Tuning a minibinder against a DUF309 domain protein

The starting design is a 63-residue minibinder that lays two helices and the loop between them against a mostly helical face of its target, a DUF309 domain-containing protein from a Poribacteria bacterium. All structures and binding effects described here are predicted by computation, not measured in a laboratory.

Target sequence: MSTRPSESMDKKAALKKGIQEFNDGDYFECHETLEDVWMIEVGPDRPFYQGLLQLSVGCFHLLNRNYVGAESQWSKAHTKLIAFGDQHLGVELKALTEGILRCQEMLAMVQNGQRKNFDPSIIPHIQYT

Starting design: MIPREEFLELQRGLKEARRRFRGKDPRKVIALQTQADKLYDAEERGIPFAPEDKAEAKRLIAQ

A model of the two together, with the target as the first chain:
């Protein structure tokens, strides 16, 4: 096992941890993990981390029935993540951003009375390689 | 204009408060998160933080 620079390995490890937390449905924890990275990030990846953490905050709001907050955060997350193309830092963004759109569509139907409940099983998993 | 360091102190305070009430008071965690969302949005846009938003963030942290 080689010695690694702590700065770069901390960000990669935090991204992996945040993704695992998100895919486990631990949206508050995912948000906290990715926020730590975002707070120290000063490069072009800063909006990427912010987009992922905002996606997770949106899911947190949804599960707490704050539908206005969920929609707002998902919209901001989609805008940031679509700017990074189909893949970034090992994350498959095309499927993820399409999943955000489906979540926004279902939430709009809940908010306008066309649906009674949001089905949380449609929340996408983050595919990471 | 709020200095960068003061903005980060407010966000850190909001983060610590969210952690303190996690699993205990979901309405308070949502209110804290909503204020953090507003401060992130203002920072991203490069616009000044409204004095009322700053006061509300401080009020929520102090609870």
């Amino acid at each position: 096992m080689s010695t690694r620079p702590s700065e770069s390995m901390d960000k990669k490890a935090a991204l992996k941890k945040g993704i695992q937390e998100f895919n486990d449905g631990d949206y508050f924890e995912c948000h906290e993990t990715l926020e730590d990275v975002w707070m120290i990030e000063v490069g072009p990846d800063r909006p990427f981390y912010q987009g992922l953490l905002q996606l997770s905050v949106g899911c947190f709001h949804l599960l707490n029935r704050n539908y206005v907050g969920a929609e707002s955060q998902w919209s901001k997350a989609h805008t940031k993540l679509i700017a990074f193309g189909d893949q970034h830092l090992g994350v498959e963004l095309k499927a993820l951003t399409e999943g955000i759109l489906r979540c926004q569509e279902m939430l709009a139907m809940v908010q306008n009375g066309q649906r009674k409940n949001f089905d949380p099983s449609i929340i996408p998993h983050i595919q990471y390689t | 204009m709020i200095p960068r360091e003061e903005f980060l102190e407010l966000q850190r305070g909001l983060k610590e408060a969210r952690r303190r009430f996690r699993g205990k008071d979901p309405r308070k965690v949502i209110a804290l998160q909503t204020q953090a969302d507003k401060l992130y949005d203002a920072e991203e846009r490069g616009i000044p933080f409204a004095p009322e938003d700053k006061a509300e963030a401080k009020r929520l942290i102090a609870q």

On the binder's first helix, K15, R18 and R19 form salt bridges with an acidic patch made of target E32, E35 and D36. The second helix runs across target F28, W38, V57 and H61, and its D41, E43 and E44 pair with target K76, R46 and K80. Each trial makes one swap in the current lead, the best design so far.

The first trial is R22E, in the binder's loop, where the arginine rests on target F28 and forms a salt bridge with target E29. Predicted affinity rises sharply, and the variant becomes the current lead. The glutamate still touches F28 but puts a like charge near E29, so its own contacts do not explain the gain. New contacts elsewhere may contribute: binder F7 meets target M39, and binder R18 hydrogen-bonds to target H31.

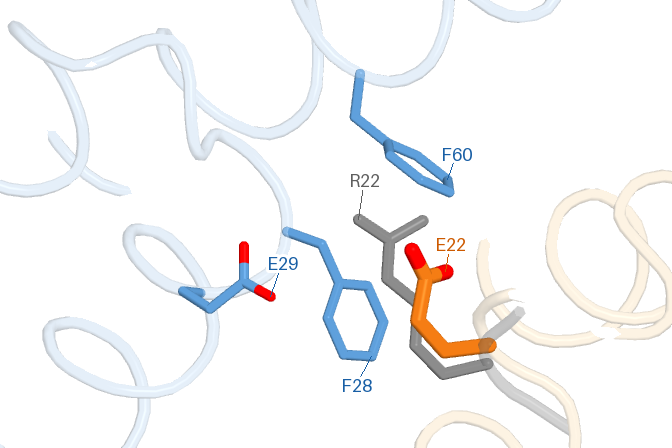
R22E with target F28, E29 and F60, showing the old side chain in gray, the new one in orange and target residues in blue. Throughout, dashed lines are the polar contacts of just the one model drawn; the text counts only contacts that most of the models share.

On the second helix, I30V trims an isoleucine that lies against target F60 and N64. The swap is predicted to be advantageous and is carried forward. Valine keeps both neighbors and adds target N66, suggesting that a smaller side chain settles more easily here.

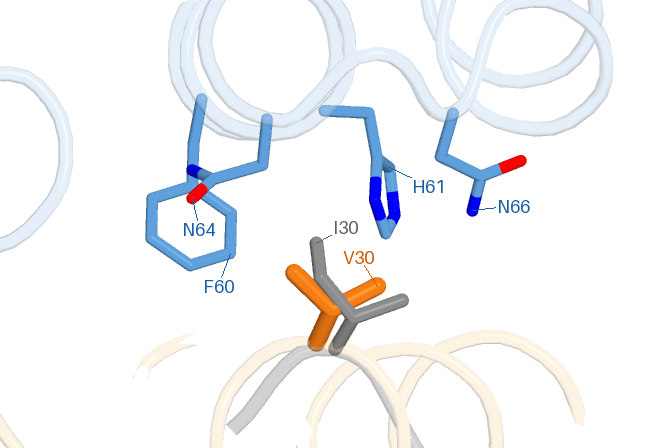
I30V with target F60, H61, N64 and N66.

Y40T replaces a second-helix tyrosine that lies against target E35 and W38 and hydrogen-bonds to E35. The variant is predicted to bind more weakly, so the tyrosine stays. Threonine still touches W38 but loses E35, probably because it is too short to span both.

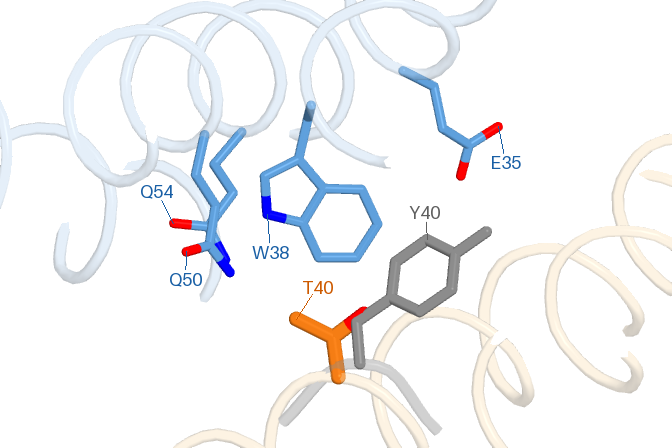
Y40T with target E35, W38, Q50 and Q54.

Back in the loop, E22G removes the side chain that sits on target F28, near target E29. Predicted affinity falls steeply, and the swap is dropped. Glycine makes no lasting contact, and binder V29 also leaves F28. Covering this ring appears to matter, and glycine may loosen the loop as well.

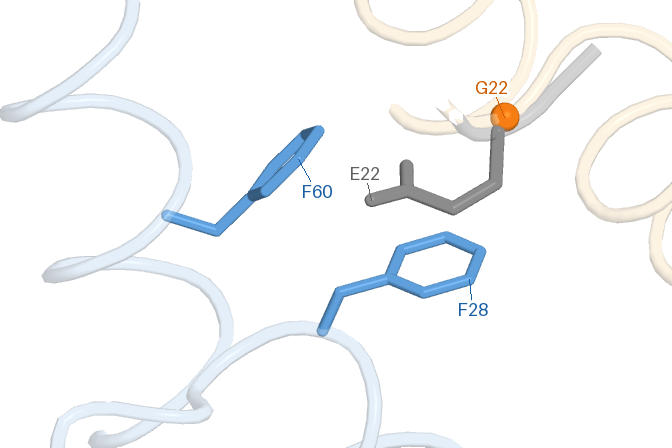
E22G with target F28 and F60.

Q11D changes a first-helix glutamine that touches target M39. It is predicted to be severely damaging and is discarded. The variant has no reliable bound arrangement from which to read contacts, but an added negative charge close to target E35 is a plausible cause.

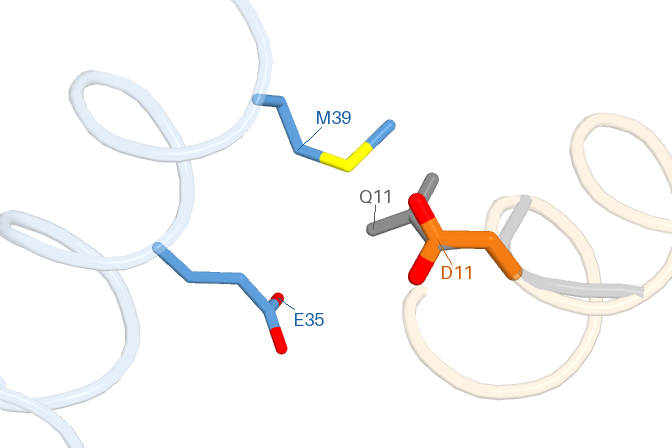
Q11D, laid onto the earlier design's pose, with target E35 and M39.

One helical turn along, K15Y replaces the lysine that forms salt bridges with target E35 and D36. Predicted binding is far weaker, and the current lead stands. This variant cannot be placed on the target with confidence either. A bulky, neutral ring presumably cannot stand in for a positive charge at the acidic patch.

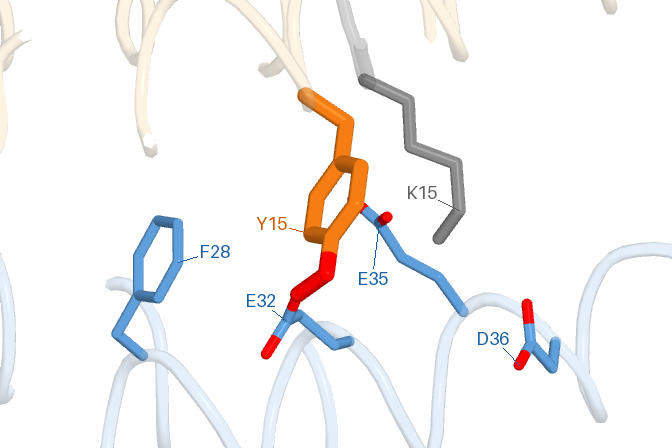
K15Y with target F28, E32, E35 and D36.

Q11A cuts the glutamine beside target M39 down to a methyl group. The swap is predicted to be tolerated but brings no clear gain, so it is not kept. Alanine still touches M39, while contacts elsewhere are both gained and lost. The amide seems dispensable, which suggests that aspartate's problem is its charge more than its length.

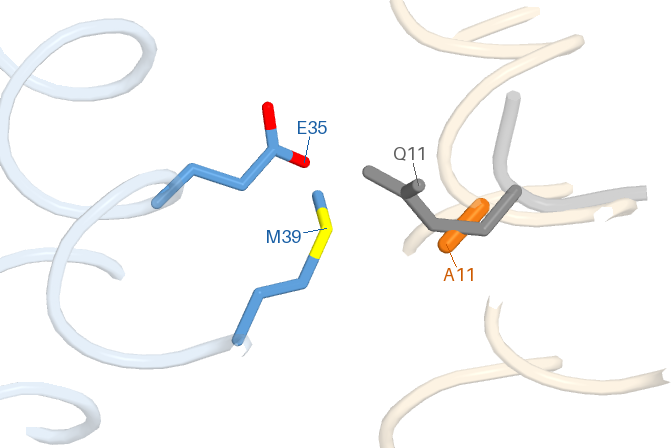
Q11A with target E35 and M39.

K15E reverses the charge of the lysine paired with target E35 and D36. Predicted affinity falls a long way, and lysine is retained. The glutamate faces those same acids, probably turning attraction into repulsion. Together with K15Y, this argues for a positive charge here.

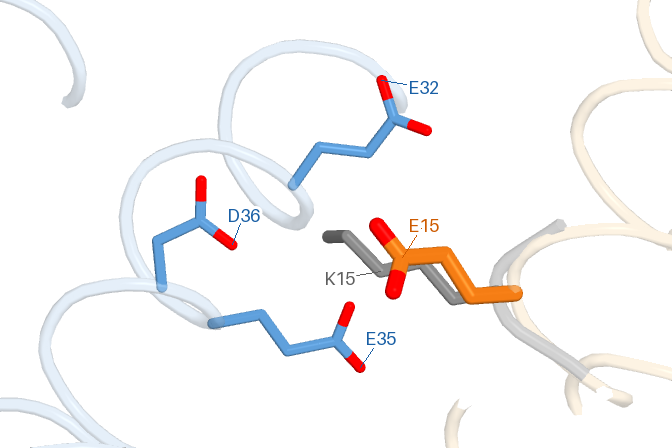
K15E with target E32, E35 and D36.

On the second helix, D37S shortens an aspartate that hydrogen-bonds to target H61 and touches target Q73. Predicted affinity hardly moves, and the current lead is unchanged. Serine only grazes target V57 and Q73, while binder R18 and R19 gain salt bridges with target E32 and E29, respectively. Either the aspartate contributes little or these pairings compensate.

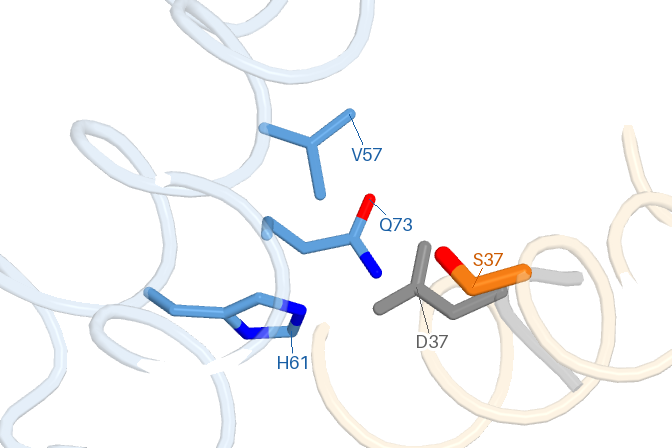
D37S with target V57, H61 and Q73.

Y40Q puts glutamine in place of the tyrosine that spans target E35 and W38. The variant is predicted to bind much more weakly and is set aside. Glutamine keeps the hydrogen bond to E35 and the contact with W38, but no longer lies snugly against E35, and binder K15 loses its bridge to that residue. With Y40T, this suggests that the broad ring supplies something a hydrogen bond alone cannot.

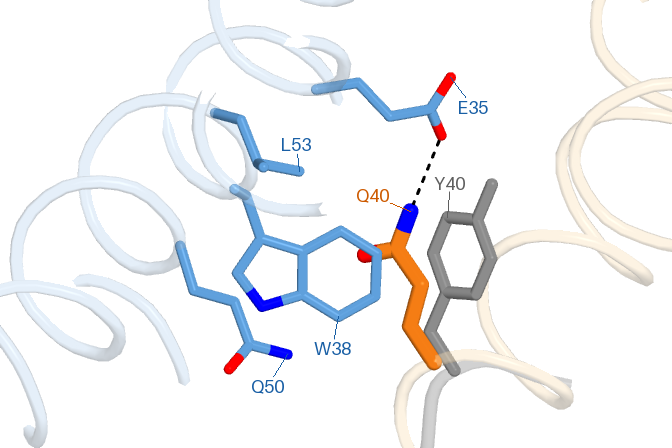
Y40Q with target E35, W38, Q50 and L53.

Q33L alters a second-helix glutamine that hydrogen-bonds to target H31 and sits among target V57, F60 and H61. The variant is predicted to bind more tightly and becomes the current lead. Leucine nestles against H31, V57 and F60, a largely nonpolar setting that probably suits it better than an amide. Other contacts shift too: binder V30 reaches H61, binder D37 moves its hydrogen bond from H61 to target Q73, and binder K15 gives up its bridge to target E35.

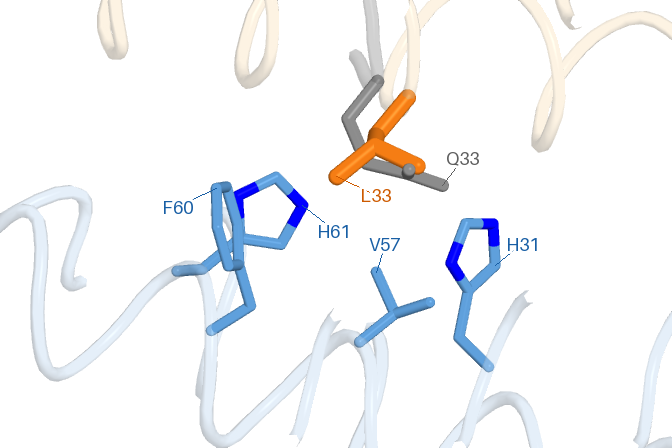
Q33L with target H31, V57, F60 and H61.

Q11Y enlarges the first-helix glutamine, which now hydrogen-bonds to target E35 as well as touching target M39. The swap is predicted to be highly damaging and is not adopted. Tyrosine keeps these contacts and also presses on target E35 and W38, but binder F7, R19 and Y40 lose close contact with target M39, E32 and E35, respectively. The ring may crowd its neighbors, so a residue that gains contacts can still cost the interface as a whole.

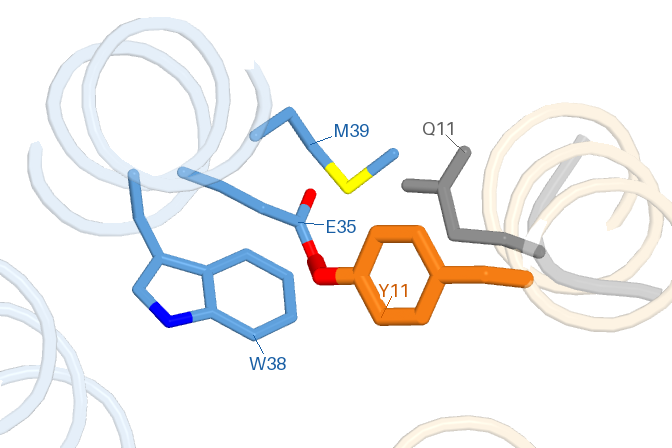
Q11Y with target E35, W38 and M39.

F49L changes a binder loop residue that has no persistent contact with the target. Predicted affinity stays about level, and the swap is not carried forward. Leucine does not engage the target either, as expected for a position outside the interface.

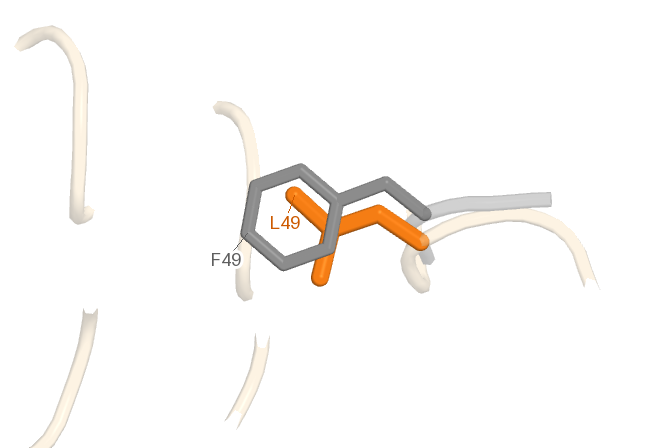
F49L, with no target residue near enough to be drawn.

V30A shrinks the valine lying against target F60, H61, N64 and N66. It is predicted to be tolerated, though valine remains in the current lead. Alanine only brushes F60, H61 and N66. Given the earlier result with isoleucine, avoiding excess bulk may matter more here than filling the space.

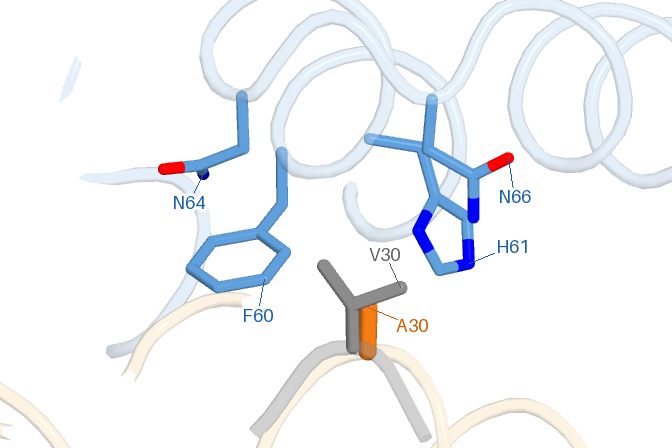
V30A with target F60, H61, N64 and N66.

On the first helix, R19K replaces an arginine that lies along target E32 and forms a salt bridge with it. Predicted binding is much the same, so arginine stays. Lysine makes only glancing contact with target F28 and E32, and binder D41 loses its bridge to target K76. Neither salt bridge appears essential.

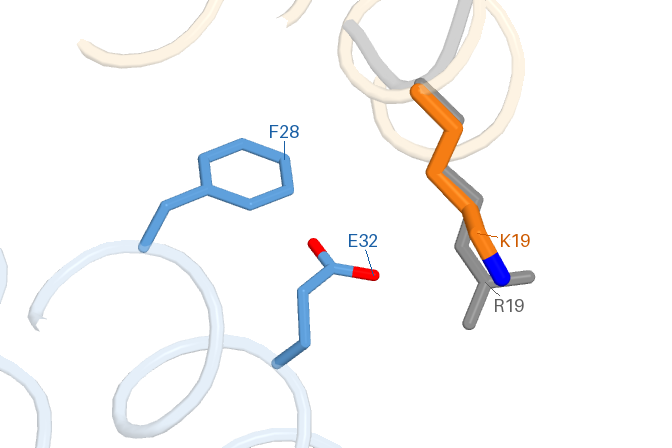
R19K with target F28 and E32.

R18M replaces the neighboring arginine, which rests on target F28 and H31, hydrogen-bonds to H31 and pairs with target E32 and E35. The swap is predicted to be neutral, leaving the current lead in place. Methionine keeps only the F28 contact, but binder K15 regains its bridge to E35, which may offset some of the loss.

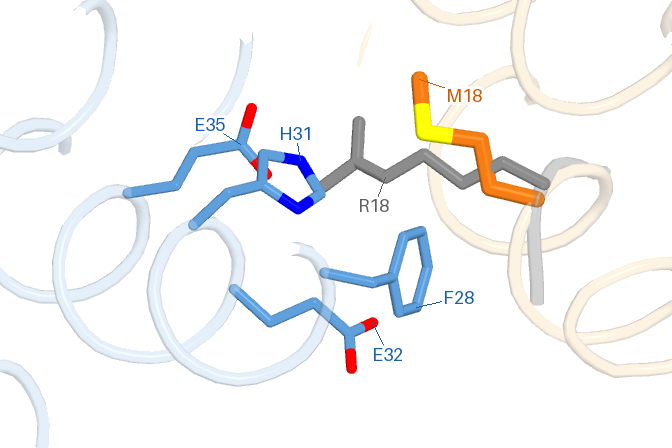
R18M with target F28, H31, E32 and E35.

The best design overall is R22E+I30V+Q33L. It has a confidently modelled interface and is predicted to bind much more tightly than the starting design.

Final design: MIPREEFLELQRGLKEARRRFEGKDPRKVVALLTQADKLYDAEERGIPFAPEDKAEAKRLIAQ

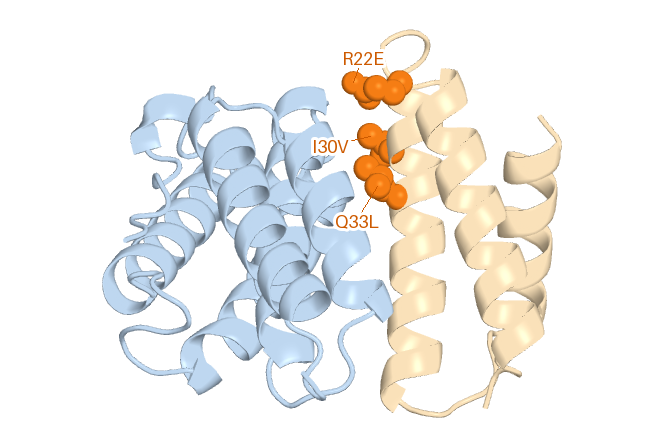
The whole final complex, with the target in pale blue, the binder in pale orange and the side chains that differ from the start as orange spheres.

Against this target, the predictions favor a positive side chain at binder position 15, facing the acidic patch, and a tyrosine ring at position 40, across target E35 and W38. They also favor a nonpolar leucine at 33, against target V57 and F60, and a compact valine or alanine at 30. Binder position 22 does best with a side chain covering target F28, with glutamate well ahead of arginine for reasons the contacts leave open.

Binder positions 18, 19, 37 and 49 each accept the one substitution tried, even where polar contacts are lost. The predictions argue against acidic or aromatic side chains at binder positions 11 and 15, glycine at 22, and smaller polar replacements for the tyrosine at 40.